Reading a nanobody interface with a DUF3168 protein

The target is a DUF3168 domain-containing protein from Odoribacter splanchnicus, possibly just one domain of it. The site lies mostly on beta strands, with neighbouring loops and a short stretch of helix, and mixes hydrophobic and charged side chains.

Target sequence: MKQEISTLIYDTLKGIVEIYPVLADVEDSKNLPVPYAIYQLKESGNKTKETVKKVYDTGIFIVTDTYEIAWEIIHKVEEAINLLDRSSICVSAITGEVKYDGEDRRYVGEMSFTIKKL

Starting nanobody: QVQLVESGGGSVQAGGSLRLSCAASGNTSTILTMGWFRQAPGKEREGVAALYILIRFRYYADSVKGRFTVSLDNAKNTVYLQMNSLKPEDTALYYCAASRYLFSLSQILAEQFDYWGQGTQVTVSA

Folding the sequences together gives this model.
């Protein structure tokens, strides 16, 4: 179930970085203290109820003040996500990159990975 | 469920400025990314700029970096594209677009956006 996977990601990340759901109220986003992260879960695959393992494409966006902190959190998140890989859950295709926004002078760690529930 | 209405297009001489507006209405609380695309005659629609709302990150195509600025007025549910130092090659039909998803921060692709405006013409004369 998508919500079960979302709760798992939240519980995994909350000890590493202040985390917020994707559909948070946007009116006051400029006041969020760094570092923080936002995650998004996108379900893919066929819509039949009985036949297909569900695939969840996960994006994590980590907002920080420095390049070094962005990478530090990326590596901690990667380590924690890899520990979810077990008999009932398969994690693959983990990527990470750091981008810079010059207008707000912030770094954003962009991570993605795939979860298959077996 | 989301409607987007562009305004602010027009004709200007090279070196001039224009400010495009895109007013969003409907179920806007689900929108995570708002962006601008453009299409010149005989060319494919291309991404120009985007605002990734919750992370306050801004994407710009290389051809417009330093000249264009995207911004959001939350109180009015309106996104703006300030276009400075306009060039004849900026002549195009400009579209506002919105998505319920965060995408790669390195580019925006038209097929990733759920909602579209009807477009506003920008013409830049030499």
């Amino acid at each position: 179930m998508k919500q079960e996977i979302s709760t798992l990601i939240y519980d995994t990340l909350k000890g590493i970085v202040e985390i917020y759901p994707v559909l948070a109220d946007v009116e006051d986003s400029k006041n969020l203290p760094v570092p923080y992260a936002i995650y998004q879960l996108k379900e893919s695959g066929n819509k039949t109820k009985e036949t297909v393992k569900k695939v969840y494409d996960t994006g994590i966006f980590i907002v920080t003040d420095t390049y070094e902190i962005a990478w530090e959190i990326i590596h901690k998140v990667e380590e924690a996500i890899n520990l979810l890989d077990r008999s009932s859950i398969c994690v693959s295709a983990i990527t990470g990159e750091v981008k810079y926004d010059g207008e707000d002078r912030r770094y954003v760690g962009e991570m993605s990975f795939t979860i298959k529930k077996l | 469920q989301v409607q987007l209405v562009e305004s602010g297009g027009g004709s200007v001489q090279a070196g001039g400025s224009l400010r495009l507006s895109c007013a969003a209405s409907g179920n806007t609380s689900t929108i995570l990314t708002m962006g601008w695309f453009r299409q010149a005659p005989g060319k494919e629609r291309e991404g120009v700029a985007a605002l990734y709302i919750l992370i306050r990150f801004r994407y710009y195509a290389d051809s417009v970096k330093g000249r264009f600025t995207v911004s959001l007025d939350n109180a009015k549910n309106t996104v703006y594209l300030q276009m400075n130092s306009l060039k004849p090659e900026d002549t195009a039909l400009y579209y506002c677009a919105a998505s319920r998803y965060l995408f790669s921060l390195s580019q925006i692709l038209a097929e990733q956006f759920d909602y579209w405006g009807q477009g506003t013409q920008v013409t830049v004369s030499a």

Numbering runs sequentially along each chain, without an antibody scheme. Substituted residues belong to the binder, and their partners to the target unless marked otherwise. Every structure and outcome here is computed; none is measured. Each mutant is built on the working design, the best so far, and compared with it.

1. F57Y adds a hydroxyl to CDR2's Phe57, which rests against Lys99, Asp101 and Val108. By the model, the mutant is about as likely to bind, so it is not kept. Tyrosine touches the same residues, and its hydroxyl apparently adds little.

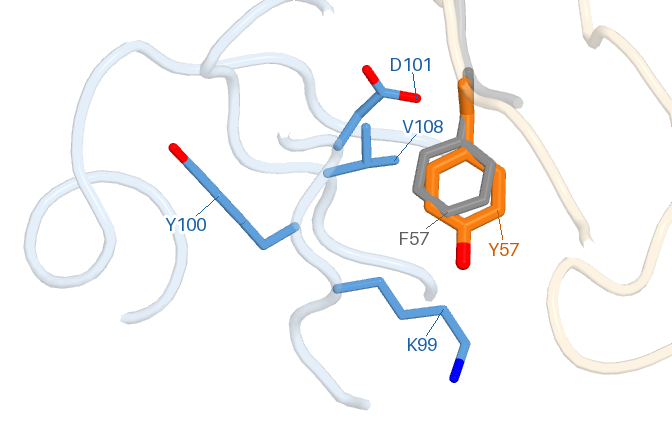
F57Y beside target Lys99, Asp101 and Val108, with the old side chain gray, the new one orange and the target's residues blue. The close-ups each come from a single predicted structure, whose polar contacts are dashed; a bond that most other predictions lack is treated as absent in the text.

2. F57V+S106P changes that same ring along with CDR3's Ser106, which hydrogen-bonds to Lys99. Binding becomes far less likely, and the model finds no reliable placement. Valine offers less surface and proline constrains the backbone; either could be responsible.

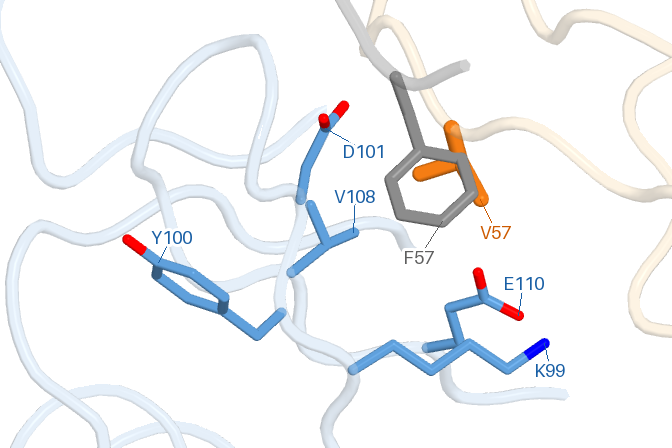
F57V with target Lys99, Asp101, Val108 and Glu110.

3. I53L+S106R alters CDR2's Ile53, which grazes Ser29, and again replaces the serine bonded to Lys99. The predicted chance of binding hardly moves, and the working design stands. Leu53 remains peripheral, while the new arginine forms a salt bridge with Glu97, perhaps an even trade for the lost bond.

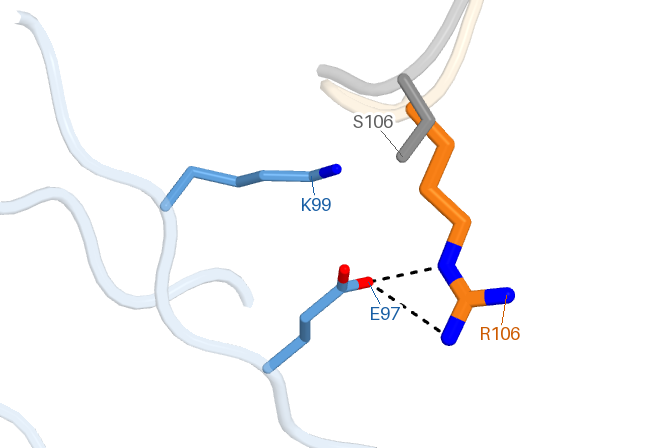
S106R with target Glu97 and Lys99.

4. Y101L replaces a CDR3 tyrosine lying against Gln40 and Lys42. The model rates binding about equally likely, and tyrosine stays. Leucine touches only Gln40, suggesting that the Lys42 contact matters little.

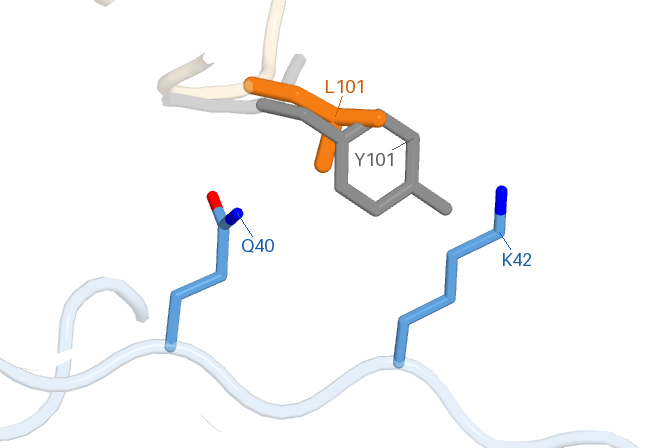
Y101L with target Gln40 and Lys42.

5. R56W+F57L changes Phe57 and its neighbour Arg56, which contacts Lys30 and forms a salt bridge with Asp104, close to the target's like-charged Arg106. This mutant is far less likely to bind, by the model. Trp56 touches Lys30 and hydrogen-bonds to Ser29 but cannot make the salt bridge. Leu57 loses Lys99, and binder Arg58 now lies near the positive Lys30. Any of these changes may contribute.

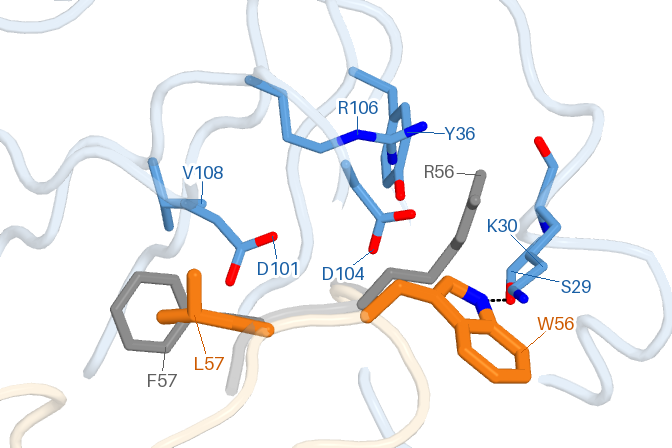
R56W+F57L among target Ser29, Lys30, Asp101, Asp104, Arg106 and Val108.

6. I55Q+S104H replaces CDR2's Ile55, nestled against Ile38, Phe61 and Val63, and CDR3's Ser104, which just reaches Glu110. The model makes binding far less likely and gives no trustworthy pose. A polar amide plausibly suits the hydrophobic patch poorly, though the bulkier histidine may also interfere.

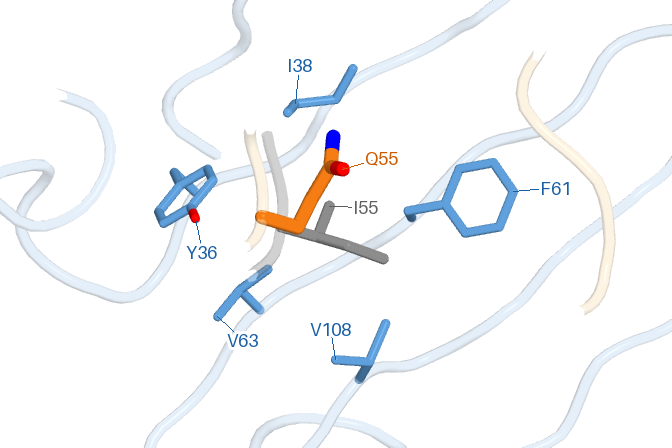
I55Q laid onto the earlier design's pose, with target Ile38, Phe61 and Val63.

7. R58N removes a CDR2 arginine that forms salt bridges with Asp101, Glu103 and Asp104, plus a backbone hydrogen bond to Asp101. On this substitution alone, predicted binding becomes far less likely. The pose is uncertain, but short, neutral asparagine presumably cannot satisfy the acidic cluster.

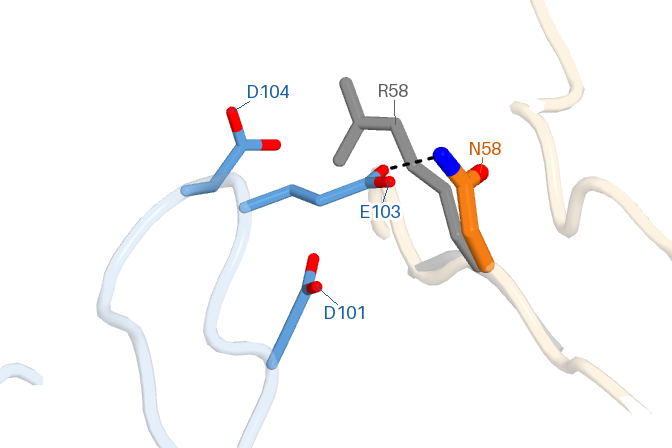
R58N with target Asp101, Glu103 and Asp104.

8. F57G+R58H removes both the ring beside Val108 and the arginine facing that cluster. By the model, the pair is far less likely to bind, with no dependable pose. Histidine is short and mostly uncharged, which fits the asparagine result, although glycine could do its own damage.

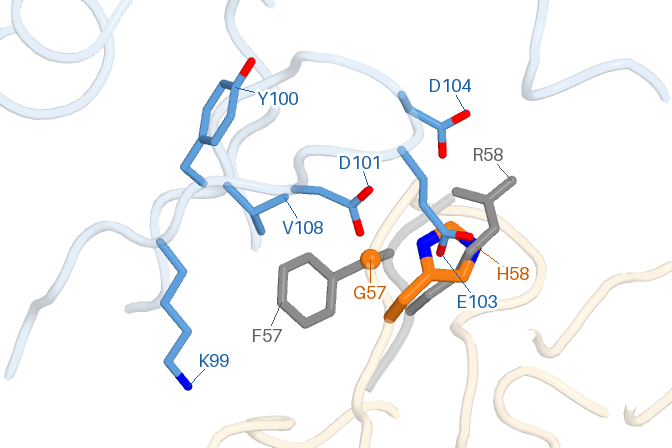
F57G+R58H with target Lys99, Asp101, Glu103, Asp104 and Val108.

9. R56K+F57L exchanges Asp104's partner at 56 for another cation and trims the ring beside Lys99. Binding is predicted to be far less likely, and no convincing complex emerges. Keeping the charge is evidently insufficient here. Leu57 is shared with mutant 5, but neither mutant isolates it.

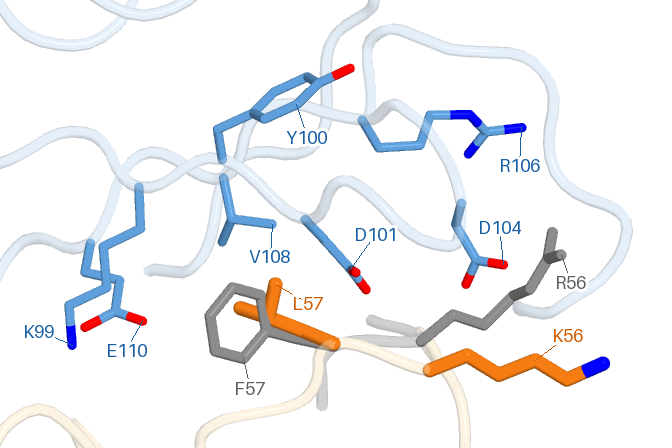
R56K+F57L with target Lys99, Asp101, Asp104, Arg106 and Val108.

10. L54F enlarges CDR2's Leu54, which touches Ile38 and makes a backbone hydrogen bond to Tyr36. The mutant is more likely to bind, by the model, and becomes the working design. That bond disappears, but the ring contacts the target's Val26, Ser29, Leu32, Tyr36 and Ile38. It probably fills a largely hydrophobic recess more completely.

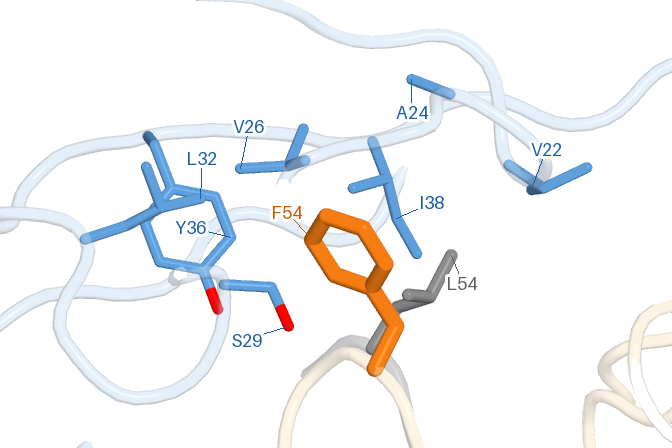
L54F among target Val26, Ser29, Leu32, Tyr36 and Ile38.

11. L105Y replaces CDR3's Leu105, which lies against Phe61, Lys99, Val108 and Glu110 and has a backbone hydrogen bond to the last. The model finds binding far less likely. Tyr105 makes only a backbone bond to Lys99. Binder Ser104 gains a bond to Glu110, but binder residues 54, 102 and 106 each lose a contact. The ring seems not to fit leucine's seat.

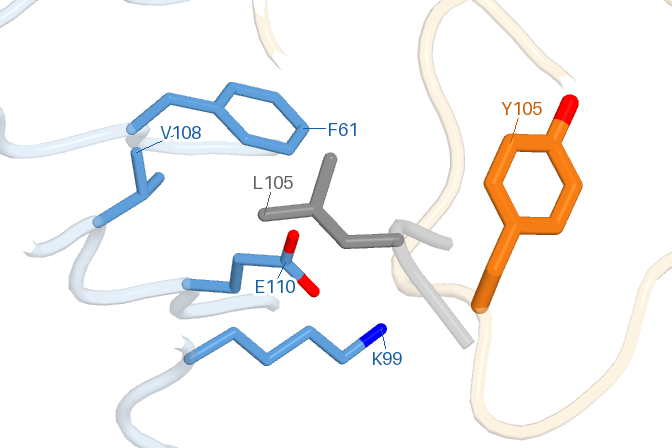
L105Y with target Phe61, Lys99, Val108 and Glu110.

12. F57Y returns, now alongside Phe54, with the old ring still against Lys99, Asp101 and Val108. This time the mutant is less likely to bind, by the model. Tyr57 keeps those partners, while binder Phe54 loses Tyr36. The contacts do not clearly explain the drop, but a substitution's effect can depend on its background.

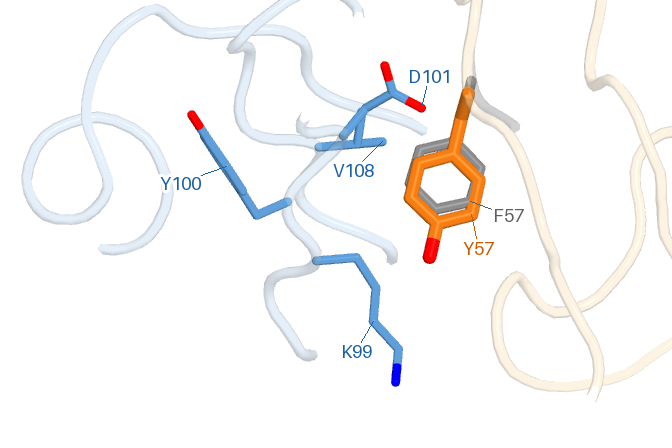
F57Y with target Lys99, Asp101 and Val108.

13. S104Y puts a large ring where serine brushes Glu110. Predicted binding is far less likely. Tyr104 gains packing and a backbone hydrogen bond with Glu110, while binder Ser106 loses its bond to Lys99. These contacts hardly explain so large a fall; bulk may disturb the loop, as histidine might have in mutant 6.

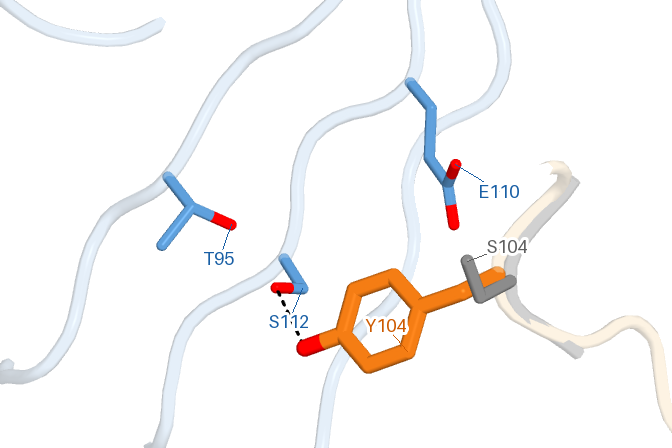
S104Y with target Thr95, Glu110 and Ser112.

14. F54R+R56G replaces the ring in the recess and the arginine that engages Lys30 and Asp104. By the model, binding is less likely. Arg54 hydrogen-bonds to the backbones of Val22 and Ala24, bonds with Ser29 and still touches Ile38; Gly56 only skims Asp101 and Asp104. The new bonds apparently do not repay the lost packing and salt bridge.

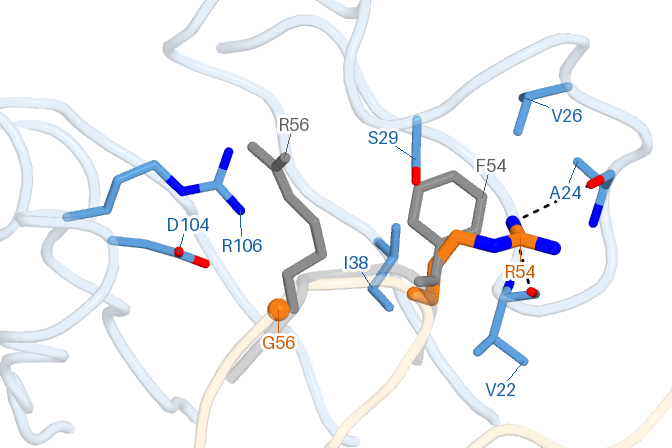
F54R+R56G with target Val22, Ala24, Ser29, Ile38 and Asp104.

15. L32V+L105D shortens the binder's CDR1 Leu32, which touches Val22 and Leu23, and makes acidic the leucine seated on Phe61 and Val108. The model rates this mutant far less likely to bind. Val32 retains Val22, which binder Leu102 now also reaches. Asp105, like tyrosine earlier, has only a backbone bond to Lys99, making the lost leucine packing the likelier cause.

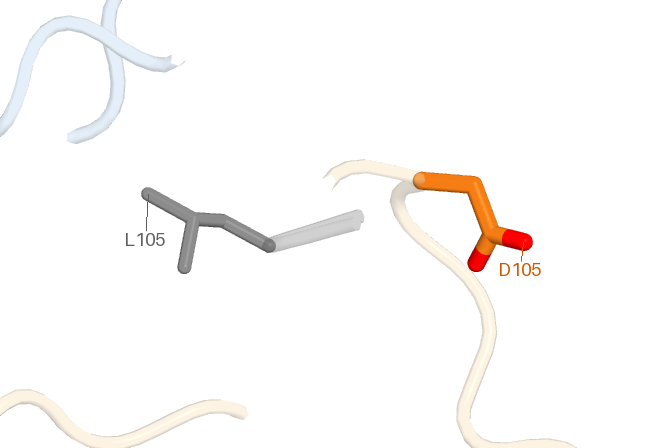
L105D with the old binder laid onto the new pose, and no target residue close enough to draw.

16. L102M+S104G changes CDR3's Leu102, which touches Ile38, Gln40 and Phe61, and the serine at the edge of Glu110. The pair is more likely to bind, by the model, and becomes the working design. Met102 keeps Ile38, Phe61 and a backbone bond to Gln40, while Gly104 grazes Glu97 and Glu110. Binder Leu105 moves its backbone bond from Glu110 to Glu97, and Ser106 swaps Lys99 for Glu97. In the binder's CDR2, Arg56 sits against Asp104 and Phe57 leaves Asp101. Added flexibility may let CDR3 settle better, but neither substitution can be credited alone.

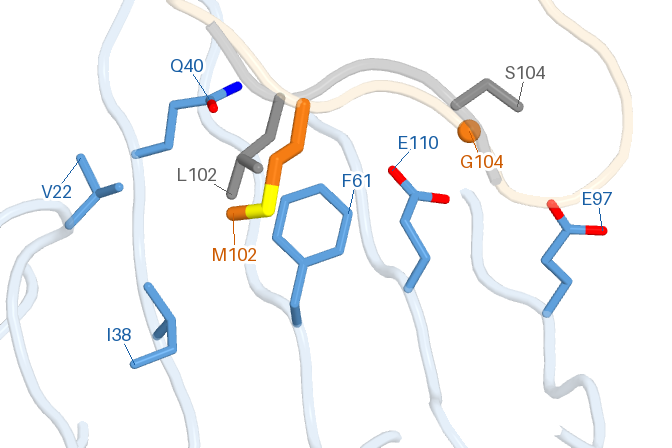
L102M+S104G with target Ile38, Gln40, Phe61, Glu97 and Glu110.

The best design overall carries L54F+L102M+S104G. It has a confidently modelled interface and is predicted to be far more likely to bind than the start.

Final nanobody: QVQLVESGGGSVQAGGSLRLSCAASGNTSTILTMGWFRQAPGKEREGVAALYIFIRFRYYADSVKGRFTVSLDNAKNTVYLQMNSLKPEDTALYYCAASRYMFGLSQILAEQFDYWGQGTQVTVSA

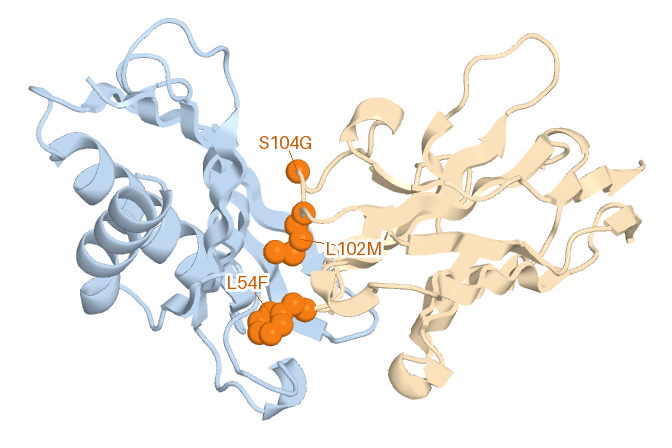
The final complex, target pale blue and binder pale orange, with side chains that differ from the start as orange spheres.

For this target, the predictions favor hydrophobic coverage of Ile38, Phe61, Val63 and Val108, with positive charge facing the acidic loop. On the binder, that means phenylalanine at 54 to fill the recess, leucine at 105, and arginine at 58 for Asp101, Glu103 and Asp104. Ile55, Arg56 and Phe57 also look worth keeping, though much of that evidence comes from paired substitutions. Methionine at 102 and glycine at 104 are favored together, while positions 53, 101 and 106 tolerate some change. The predictions argue against losing the charge at 58, bulky rings at 104, tyrosine or aspartate at 105, and smaller side chains at 57.